Nanobody edits against a DUF98 domain-containing protein

The target was a DUF98 domain-containing protein from Planctomycetia.

Target sequence: MNGPEIEELLALFPGEPLAVSVVPADALPEPYRNLLVHEHHMTVTVEAHYRGPVDVRVLQSRRENSHYSREILLIHRSTHKVVQSGIVRIDLSLTSPEVREEILAERTPLGRILIDRGVMRRVHPTAYLRIEPGNRTEEWFGQRAVCYGRLAVLVLDERPAIEVLEVVAP

Starting nanobody, numbered sequentially along the chain: EVQLVESGGGLVQPGGSLTLSCAASGFTVSRRRLAWYRQAPGKKRELVAFIFSSGSTLYMDSVKGRFTISRDNAKNSVYLQMNSLRAEDTAVYYCAASRRGFFDLSWGQGTLVTVSS

Structure prediction before any mutation:
Amino acid sequence: MNGPEIEELLALFPGEPLAVSVVPADALPEPYRNLLVHEHHMTVTVEAHYRGPVDVRVLQSRRENSHYSREILLIHRSTHKVVQSGIVRIDLSLTSPEVREEILAERTPLGRILIDRGVMRRVHPTAYLRIEPGNRTEEWFGQRAVCYGRLAVLVLDERPAIEVLEVVAP
Amino acid sequence: EVQLVESGGGLVQPGGSLTLSCAASGFTVSRRRLAWYRQAPGKKRELVAFIFSSGSTLYMDSVKGRFTISRDNAKNSVYLQMNSLRAEDTAVYYCAASRRGFFDLSWGQGTLVTVSS
Repeated sequence: MNGPEIEELLALFPGEPLAVSVVPADALPEPYRNLLVHEHHMTVTVEAHYRGPVDVRVLQSRRENSHYSREILLIHRSTHKVVQSGIVRIDLSLTSPEVREEILAERTPLGRILIDRGVMRRVHPTAYLRIEPGNRTEEWFGQRAVCYGRLAVLVLDERPAIEVLEVVAP
Repeated sequence: EVQLVESGGGLVQPGGSLTLSCAASGFTVSRRRLAWYRQAPGKKRELVAFIFSSGSTLYMDSVKGRFTISRDNAKNSVYLQMNSLRAEDTAVYYCAASRRGFFDLSWGQGTLVTVSS
């Protein structure tokens, strides 16, 4: 059963079920442990692992007051492979107008925006996940395989501002 | 009806220790994100620590290694153990619980901690 943090993020974009369990970090097989167990932006991590830039594809987005949410894929530019999926919920009121504009333009991965704009931020993983093969992971990655992911919070200027679910391609 | 009642604040010397308690009613603490925030005079309320439903914890750098957030499901309570207290820890400390998402918190009334020699 999913915890309330996962349930809240998944409910933002209803779709095929996702069978998720929380696992300890040392239960993650490589390369997924290296990809997930760190306090860096996933954009930077997947670019380093795949040795090249990634582009964001926004599958769905929504606004509710000051909150902006999106379901996305990160796509390795040169191979066109999906390397990561994610669901992000952002309190836009905690972002500068320039950062907010770039987020809402939906053209640039979130981690790249924050880095390029010099936003003082910290990434805190809060859970590591095993995800059973299913229709939703097939929709994301084109295959039915076990996937691994994490939940994380991004703290901007000592204020928790962003919640993310991040799932790496099998 | 969600209620959060803090207790345990007081005057303590630098280097001392103090335990804050927060009794919750109207929800079960085991199924919620719970937090301690603090507000020093003339400053904005700031996060001190979070505990997530998974049991994972998040601490701000200024308190990491000195403070510990925990919960007791049997007493429906959340605690903040504060060790190695410093003058800059002087603040009103607030217990909080997530009602919806990470950013939608219910608050207690606060309890004052003064660290002074």

Nothing was measured at the bench: every structure and every outcome here was a computed prediction.

Candidate 1. The edit G101K put a long, positive side chain on the binder's Gly101 in CDR3, whose backbone had hydrogen-bonded to target Glu8. Predicted binding was weaker, and the starting design remained the baseline. No reliable bound structure emerged. Lysine may have been too large for the space, or repelled by nearby target Arg89.

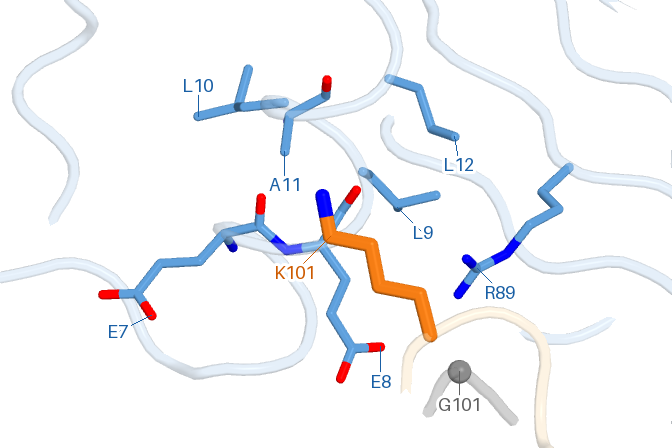
G101K overlaid on the baseline pose near target Glu8 and Arg89, with the old residue in gray, the new one in orange and target residues in blue. Throughout, dashed lines are the polar contacts of just the one model drawn; the discussion ignores those that don't recur across predictions.

Candidate 2. F52L replaced the binder's Phe52, a CDR2 residue that rested against target Glu5, Thr126 and Val153. Computed binding went down, and the edit was dropped. The binder's placement became uncertain. Leucine is also hydrophobic, but probably could not cover this patch as the broad, flat ring had.

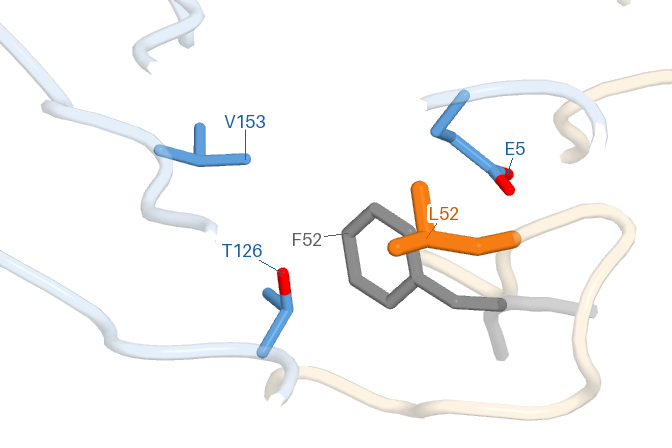
F52L beside target Glu5, Thr126 and Val153.

Candidate 3. R33S shortened the binder's Arg33 in CDR1, which lay against target Glu5 and formed salt bridges with Glu8 and Glu163, close to the like-charged Arg89. Predicted affinity fell, so arginine stayed. The complex was too uncertain to read contacts from, but serine presumably left most of the arginine's space empty.

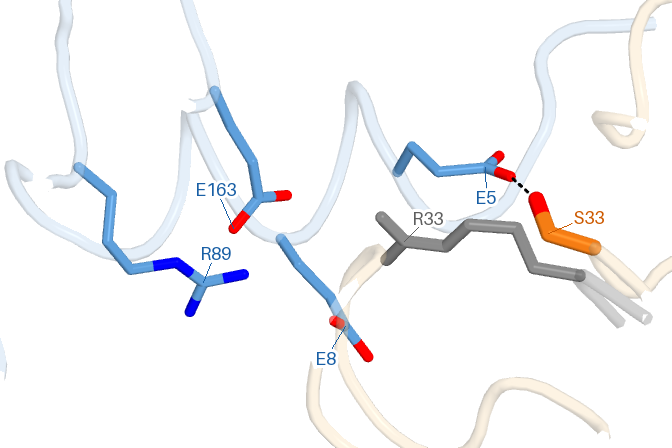
R33S among target Glu5, Glu8, Arg89 and Glu163.

Candidate 4. L58F+Y59P changed adjacent CDR2 residues. The binder's Leu58 had contacted target His124 and Val155, while its Tyr59 only grazed target Arg122. The pair was predicted to diminish binding and was discarded. No dependable pose was found. Phenylalanine might have crowded the target, or proline might have distorted the binder's strand; the two effects could not be separated.

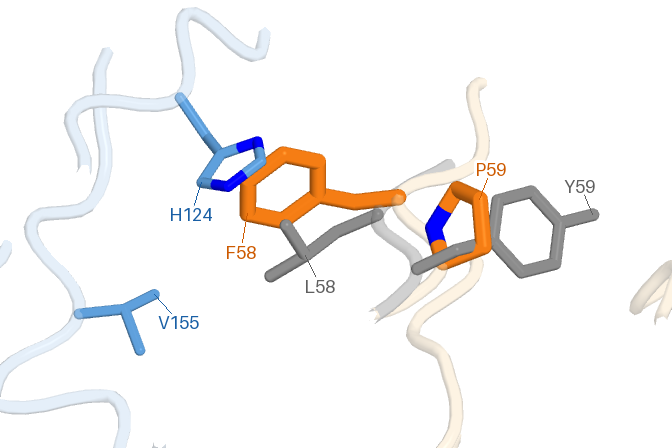
L58F+Y59P overlaid on the baseline pose, with target His124 and Val155.

Candidate 5. S53G removed the side chain of the binder's Ser53 in CDR2. That serine had touched target Pro4 and hydrogen-bonded to Glu5 through both its backbone and its hydroxyl. Predicted binding was reduced, and the baseline stood. The binder could not be placed with confidence. The likely costs were the missing hydroxyl and a more flexible loop.

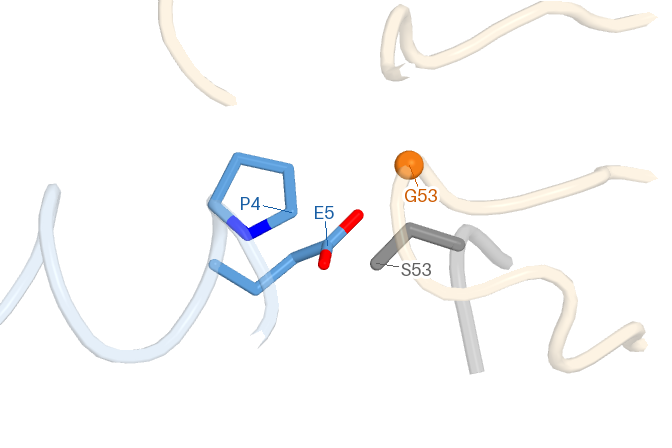
S53G next to target Pro4 and Glu5.

Candidate 6. R31K exchanged one positive residue for another in CDR1, where the binder's Arg31 just brushed target Pro4. Predicted binding was essentially unchanged, and the edit was not adopted. Lys31 made the same glancing contact, as might be expected at the rim of an interface. The backbone hydrogen bond from binder Gly101 to target Glu8 disappeared without evident cost.

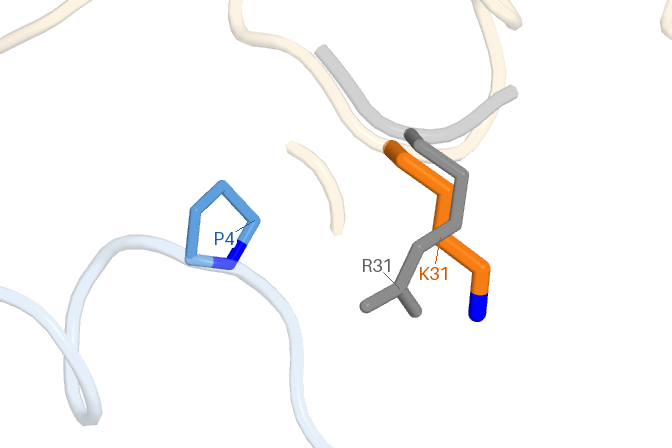
R31K near target Pro4.

Candidate 7. G101T+F103Q altered two CDR3 positions. The binder's Gly101 had offered its backbone to target Glu8, and its Phe103 had lain against target His67, Asp91 and Ala161. Predicted affinity rose, and the pair entered the baseline. Thr101 gave up the Glu8 bond and leaned on target His67, while Gln103 hydrogen-bonded to target Asp91. Hydrogen bonds also appeared from binder Ser56 to target His124 and from the backbone of binder Arg100 to target Arg89. An amide plausibly suited the acidic Asp91 better than a nonpolar ring, though neither edit could be credited alone.

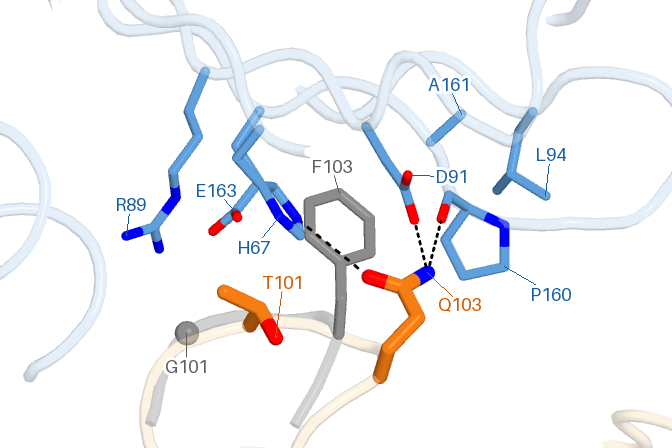
G101T+F103Q with surrounding target residues, including His67, Arg89, Asp91 and Ala161.

Candidate 8. R33K+F52L edited CDR1 and CDR2 together. In the new baseline, binder Arg33 touched target Glu5 and paired with Glu8 and Glu163, and binder Phe52 covered target Thr126 and Val153. Predicted binding was weaker, and neither edit was kept. There was no trustworthy pose to inspect. F52L had already been unfavorable alone and could have accounted for the drop.

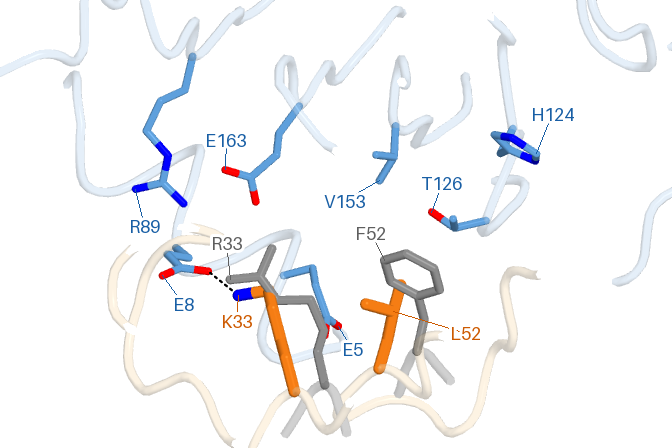
R33K+F52L amid target residues including Glu5, Glu8, Thr126, Val153 and Glu163.

Candidate 9. S53T added a methyl group to the binder's Ser53, which met Pro4 and Glu5 on a target helix. Computed binding went up, and this became the baseline. Thr53 preserved the Pro4 contact and both hydrogen bonds to Glu5, and now also pressed against Glu5. Meanwhile target Glu8 switched its salt bridge from binder Arg33 to binder Arg100. The methyl probably filled a small gap while leaving the hydroxyl in place.

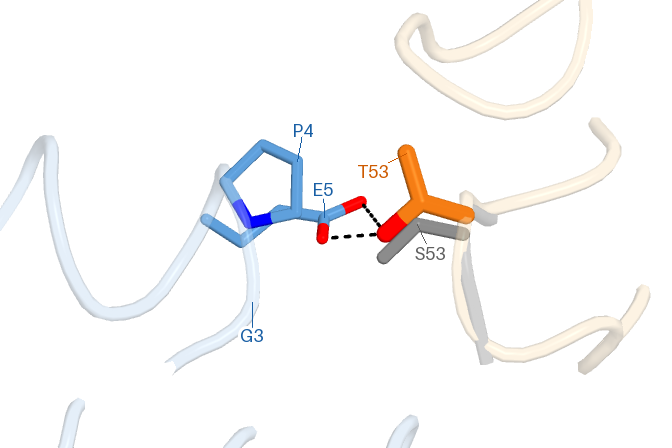
S53T against target Gly3, Pro4 and Glu5.

Candidate 10. R31N+F102Y changed the binder's Arg31, in light contact with target Pro4, and its CDR3 residue Phe102, which sat against target Val153, Pro160 and Glu163. Predicted affinity fell sharply, and the pair was rejected. No convincing complex was obtained. Because position 31 was peripheral, a lack of room for tyrosine's hydroxyl seemed the likelier cause, but that edit was not isolated.

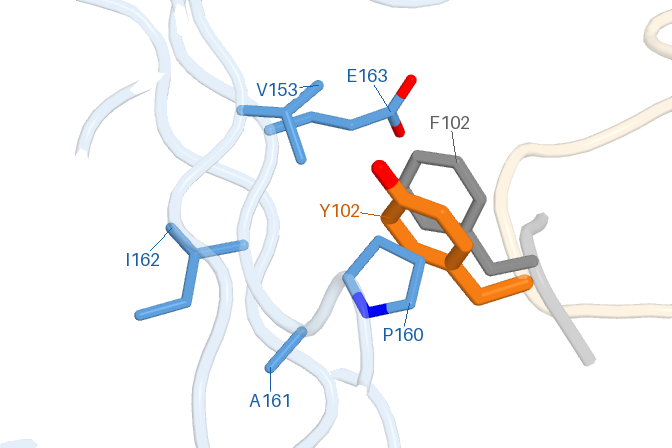
F102Y with target Val153 and the stretch from Pro160 to Glu163.

Candidate 11. T101H placed an imidazole ring where the binder's Thr101 had rested on target His67. Predicted binding was much weaker, so threonine stayed. The bound arrangement was left unresolved. Taken with the earlier lysine, this suggested limited room at position 101.

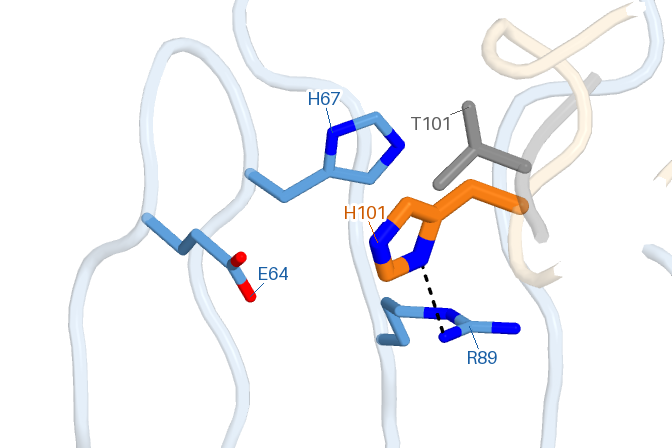
T101H near target Glu64, His67 and Arg89.

Candidate 12. F52L+R100P replaced the binder's Phe52, over target Thr126 and Val153, and its Arg100 in CDR3. That arginine had formed salt bridges with target Glu8 and Glu64 and a backbone hydrogen bond to target Arg89. Computed binding went down steeply, and the baseline was retained. No reliable pose remained. Proline would remove both salt bridges and constrain the loop, perhaps compounding the loss of the ring, although its own share was unknown.

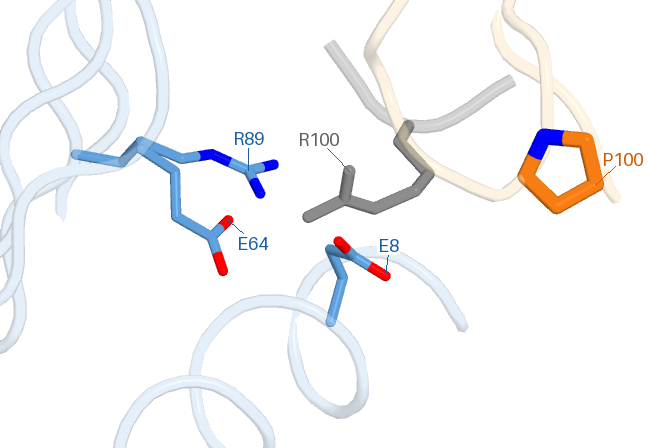
R100P overlaid on the baseline pose, with target Glu8, Glu64 and Arg89.

Candidate 13. F52H+T53N changed neighbors in CDR2: binder Phe52, against target Thr126 and Val153, and binder Thr53, against target Pro4 and Glu5. The combination was predicted to diminish binding greatly and was set aside. Its contacts could not be assigned. Histidine is smaller and more polar than phenylalanine, and asparagine positions its hydrogen-bonding groups differently from threonine, so either could have spoiled the fit.

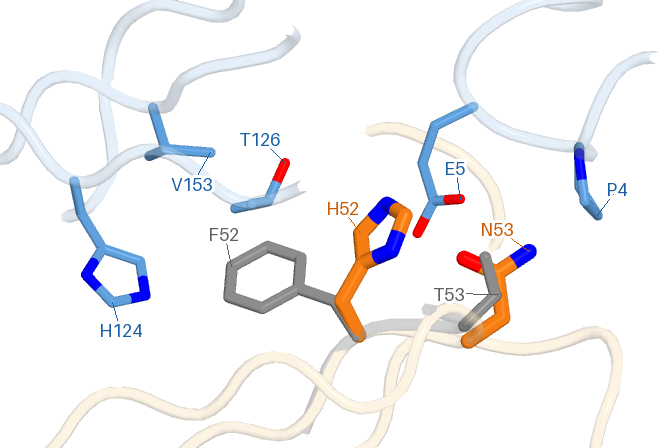
F52H+T53N overlaid on the baseline pose, with target Pro4, Glu5, His124, Thr126 and Val153.

Candidate 14. T101L substituted a larger, purely nonpolar side chain for the binder's Thr101, next to target His67. Predicted binding was greatly reduced, and the edit went no further. The binder had no well-defined position on the target. Lysine, histidine and leucine differ in chemistry but are all larger than threonine, which pointed to size as their shared problem.

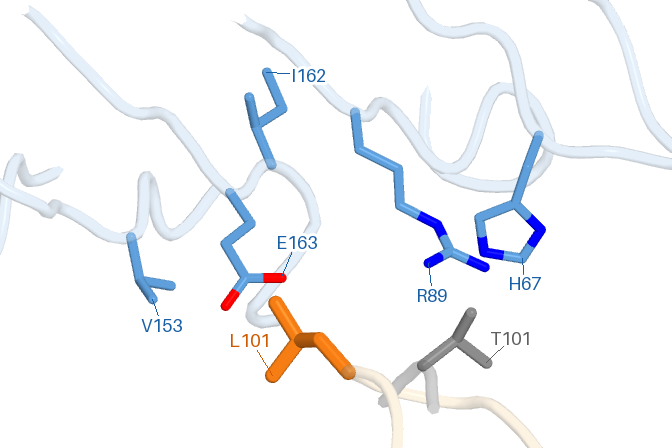
T101L with target His67, Arg89, Val153, Ile162 and Glu163.

Candidate 15. F52R brought a positive charge to the spot where the binder's Phe52 met target Thr126 and Val153. There was a large fall in predicted affinity, and phenylalanine was kept. The modelled complex was unreliable. A flexible, charged side chain was probably a poor cover for valine, and costly to draw out of water.

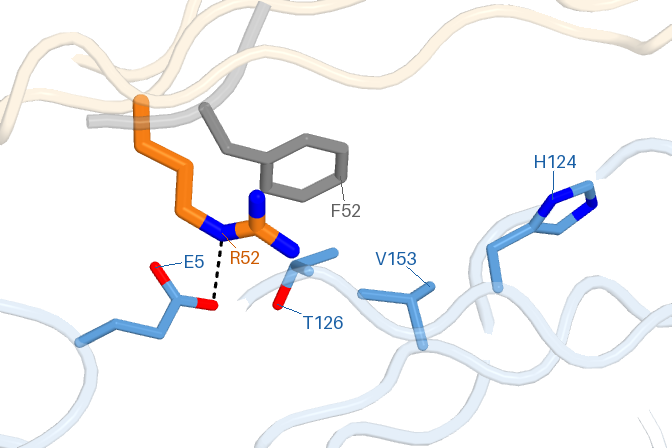
F52R facing target Glu5, His124, Thr126 and Val153.

Candidate 16. R33K was applied alone. The binder's Arg33 now touched target Glu5 and formed a salt bridge with Glu163, still near Arg89. Computed binding went down, leaving the baseline as it was. Lys33 reproduced those interactions, but the salt bridge between binder Arg100 and target Glu8 was lost. The local contacts did not explain the drop, and keeping the charge was evidently not sufficient.

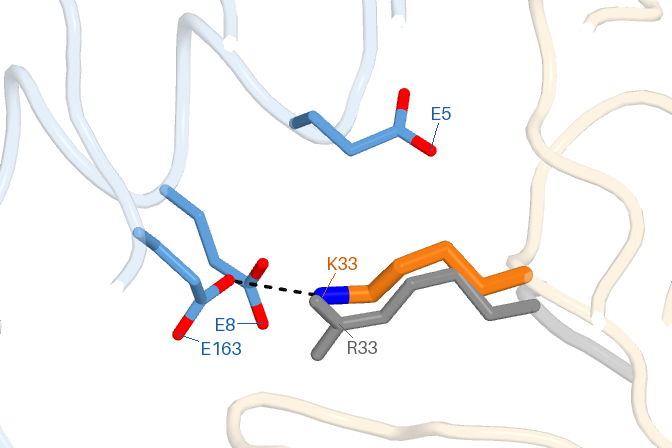
R33K with target Glu5, Glu8 and Glu163.

Candidate 17. R33I put a branched hydrocarbon in place of the same binder arginine, beside target Glu5, Arg89 and Glu163. Predicted binding held about level, and Arg33 remained in the baseline. Ile33 still touched Glu5, shedding both the attraction to Glu163 and the repulsion from Arg89. Elsewhere, binder Asp61 gained a salt bridge with target Arg122 and binder Thr101 and Gln103 added contacts, while binder Tyr59 and Arg100 lost polar ones. These changes may have roughly cancelled.

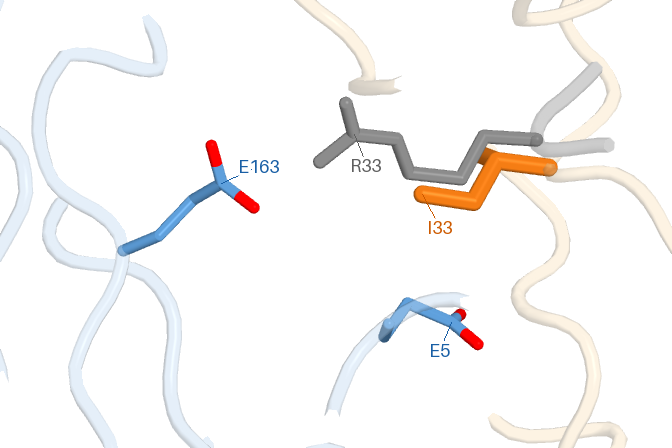
R33I beside target Glu5 and Glu163.

Candidate 18. F102I swapped the ring of the binder's Phe102, seated against target Val153, Pro160 and Glu163, for a smaller, branched side chain. The edit was predicted to boost binding greatly and joined the baseline. Ile102 touched the same residues, and its backbone regained a hydrogen bond to Glu163 seen in the starting design. Salt bridges returned from binder Arg33 to target Glu8 and from binder Asp61 to target Arg122. Binder Thr101 reached target Arg89, while binder Arg100 left target Glu8 and no longer held its charge near Arg89. The compact side chain probably let CDR3 settle more comfortably against the target's strands.

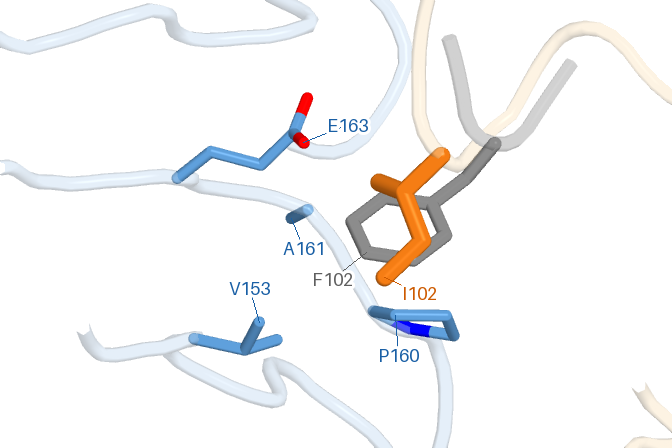
F102I against target Val153, Pro160, Ala161 and Glu163.

The best design overall was candidate 18, which carried S53T+G101T+F102I+F103Q. Its predicted binding was far stronger than that of the starting nanobody, and its interface was modelled with confidence.

Final sequence: EVQLVESGGGLVQPGGSLTLSCAASGFTVSRRRLAWYRQAPGKKRELVAFIFTSGSTLYMDSVKGRFTISRDNAKNSVYLQMNSLRAEDTAVYYCAASRRTIQDLSWGQGTLVTVSS

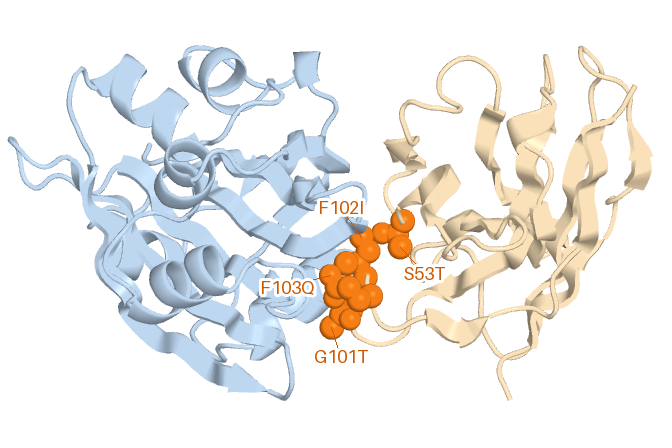
The whole final complex, with the target in pale blue, the binder in pale orange and the side chains that differ from the start as orange spheres.

For this target, the predictions favored a binder with a closely fitted CDR2 and CDR3. In CDR2, binder position 52 did best as phenylalanine, covering target Thr126 and Val153, and position 53 as threonine, offering a hydroxyl and a methyl to the helix at target Pro4 and Glu5. In CDR3, the clearest preference was for a compact hydrophobic residue, isoleucine, at 102, against target Val153, Pro160 and Glu163. A small threonine at 101 and a polar glutamine at 103 were favored as a pair, facing target His67, Arg89 and Asp91.

Binder position 33 accepted arginine or isoleucine but not serine or lysine, suggesting that fit counted for more than charge alone, while the peripheral position 31 tolerated lysine. The binder's Ser54, Thr57, Tyr59 and Asp61 added polar contacts along target Arg122, His124 and Thr126, though none was edited on its own.

The predictions argued against leucine or arginine at binder position 52, glycine at 53, and side chains larger than threonine at 101. His52, Asn53, Phe58, Tyr102, Asn31 and prolines at 59 or 100 appeared in the binder only within unfavorable pairs, so the case for avoiding each was less certain.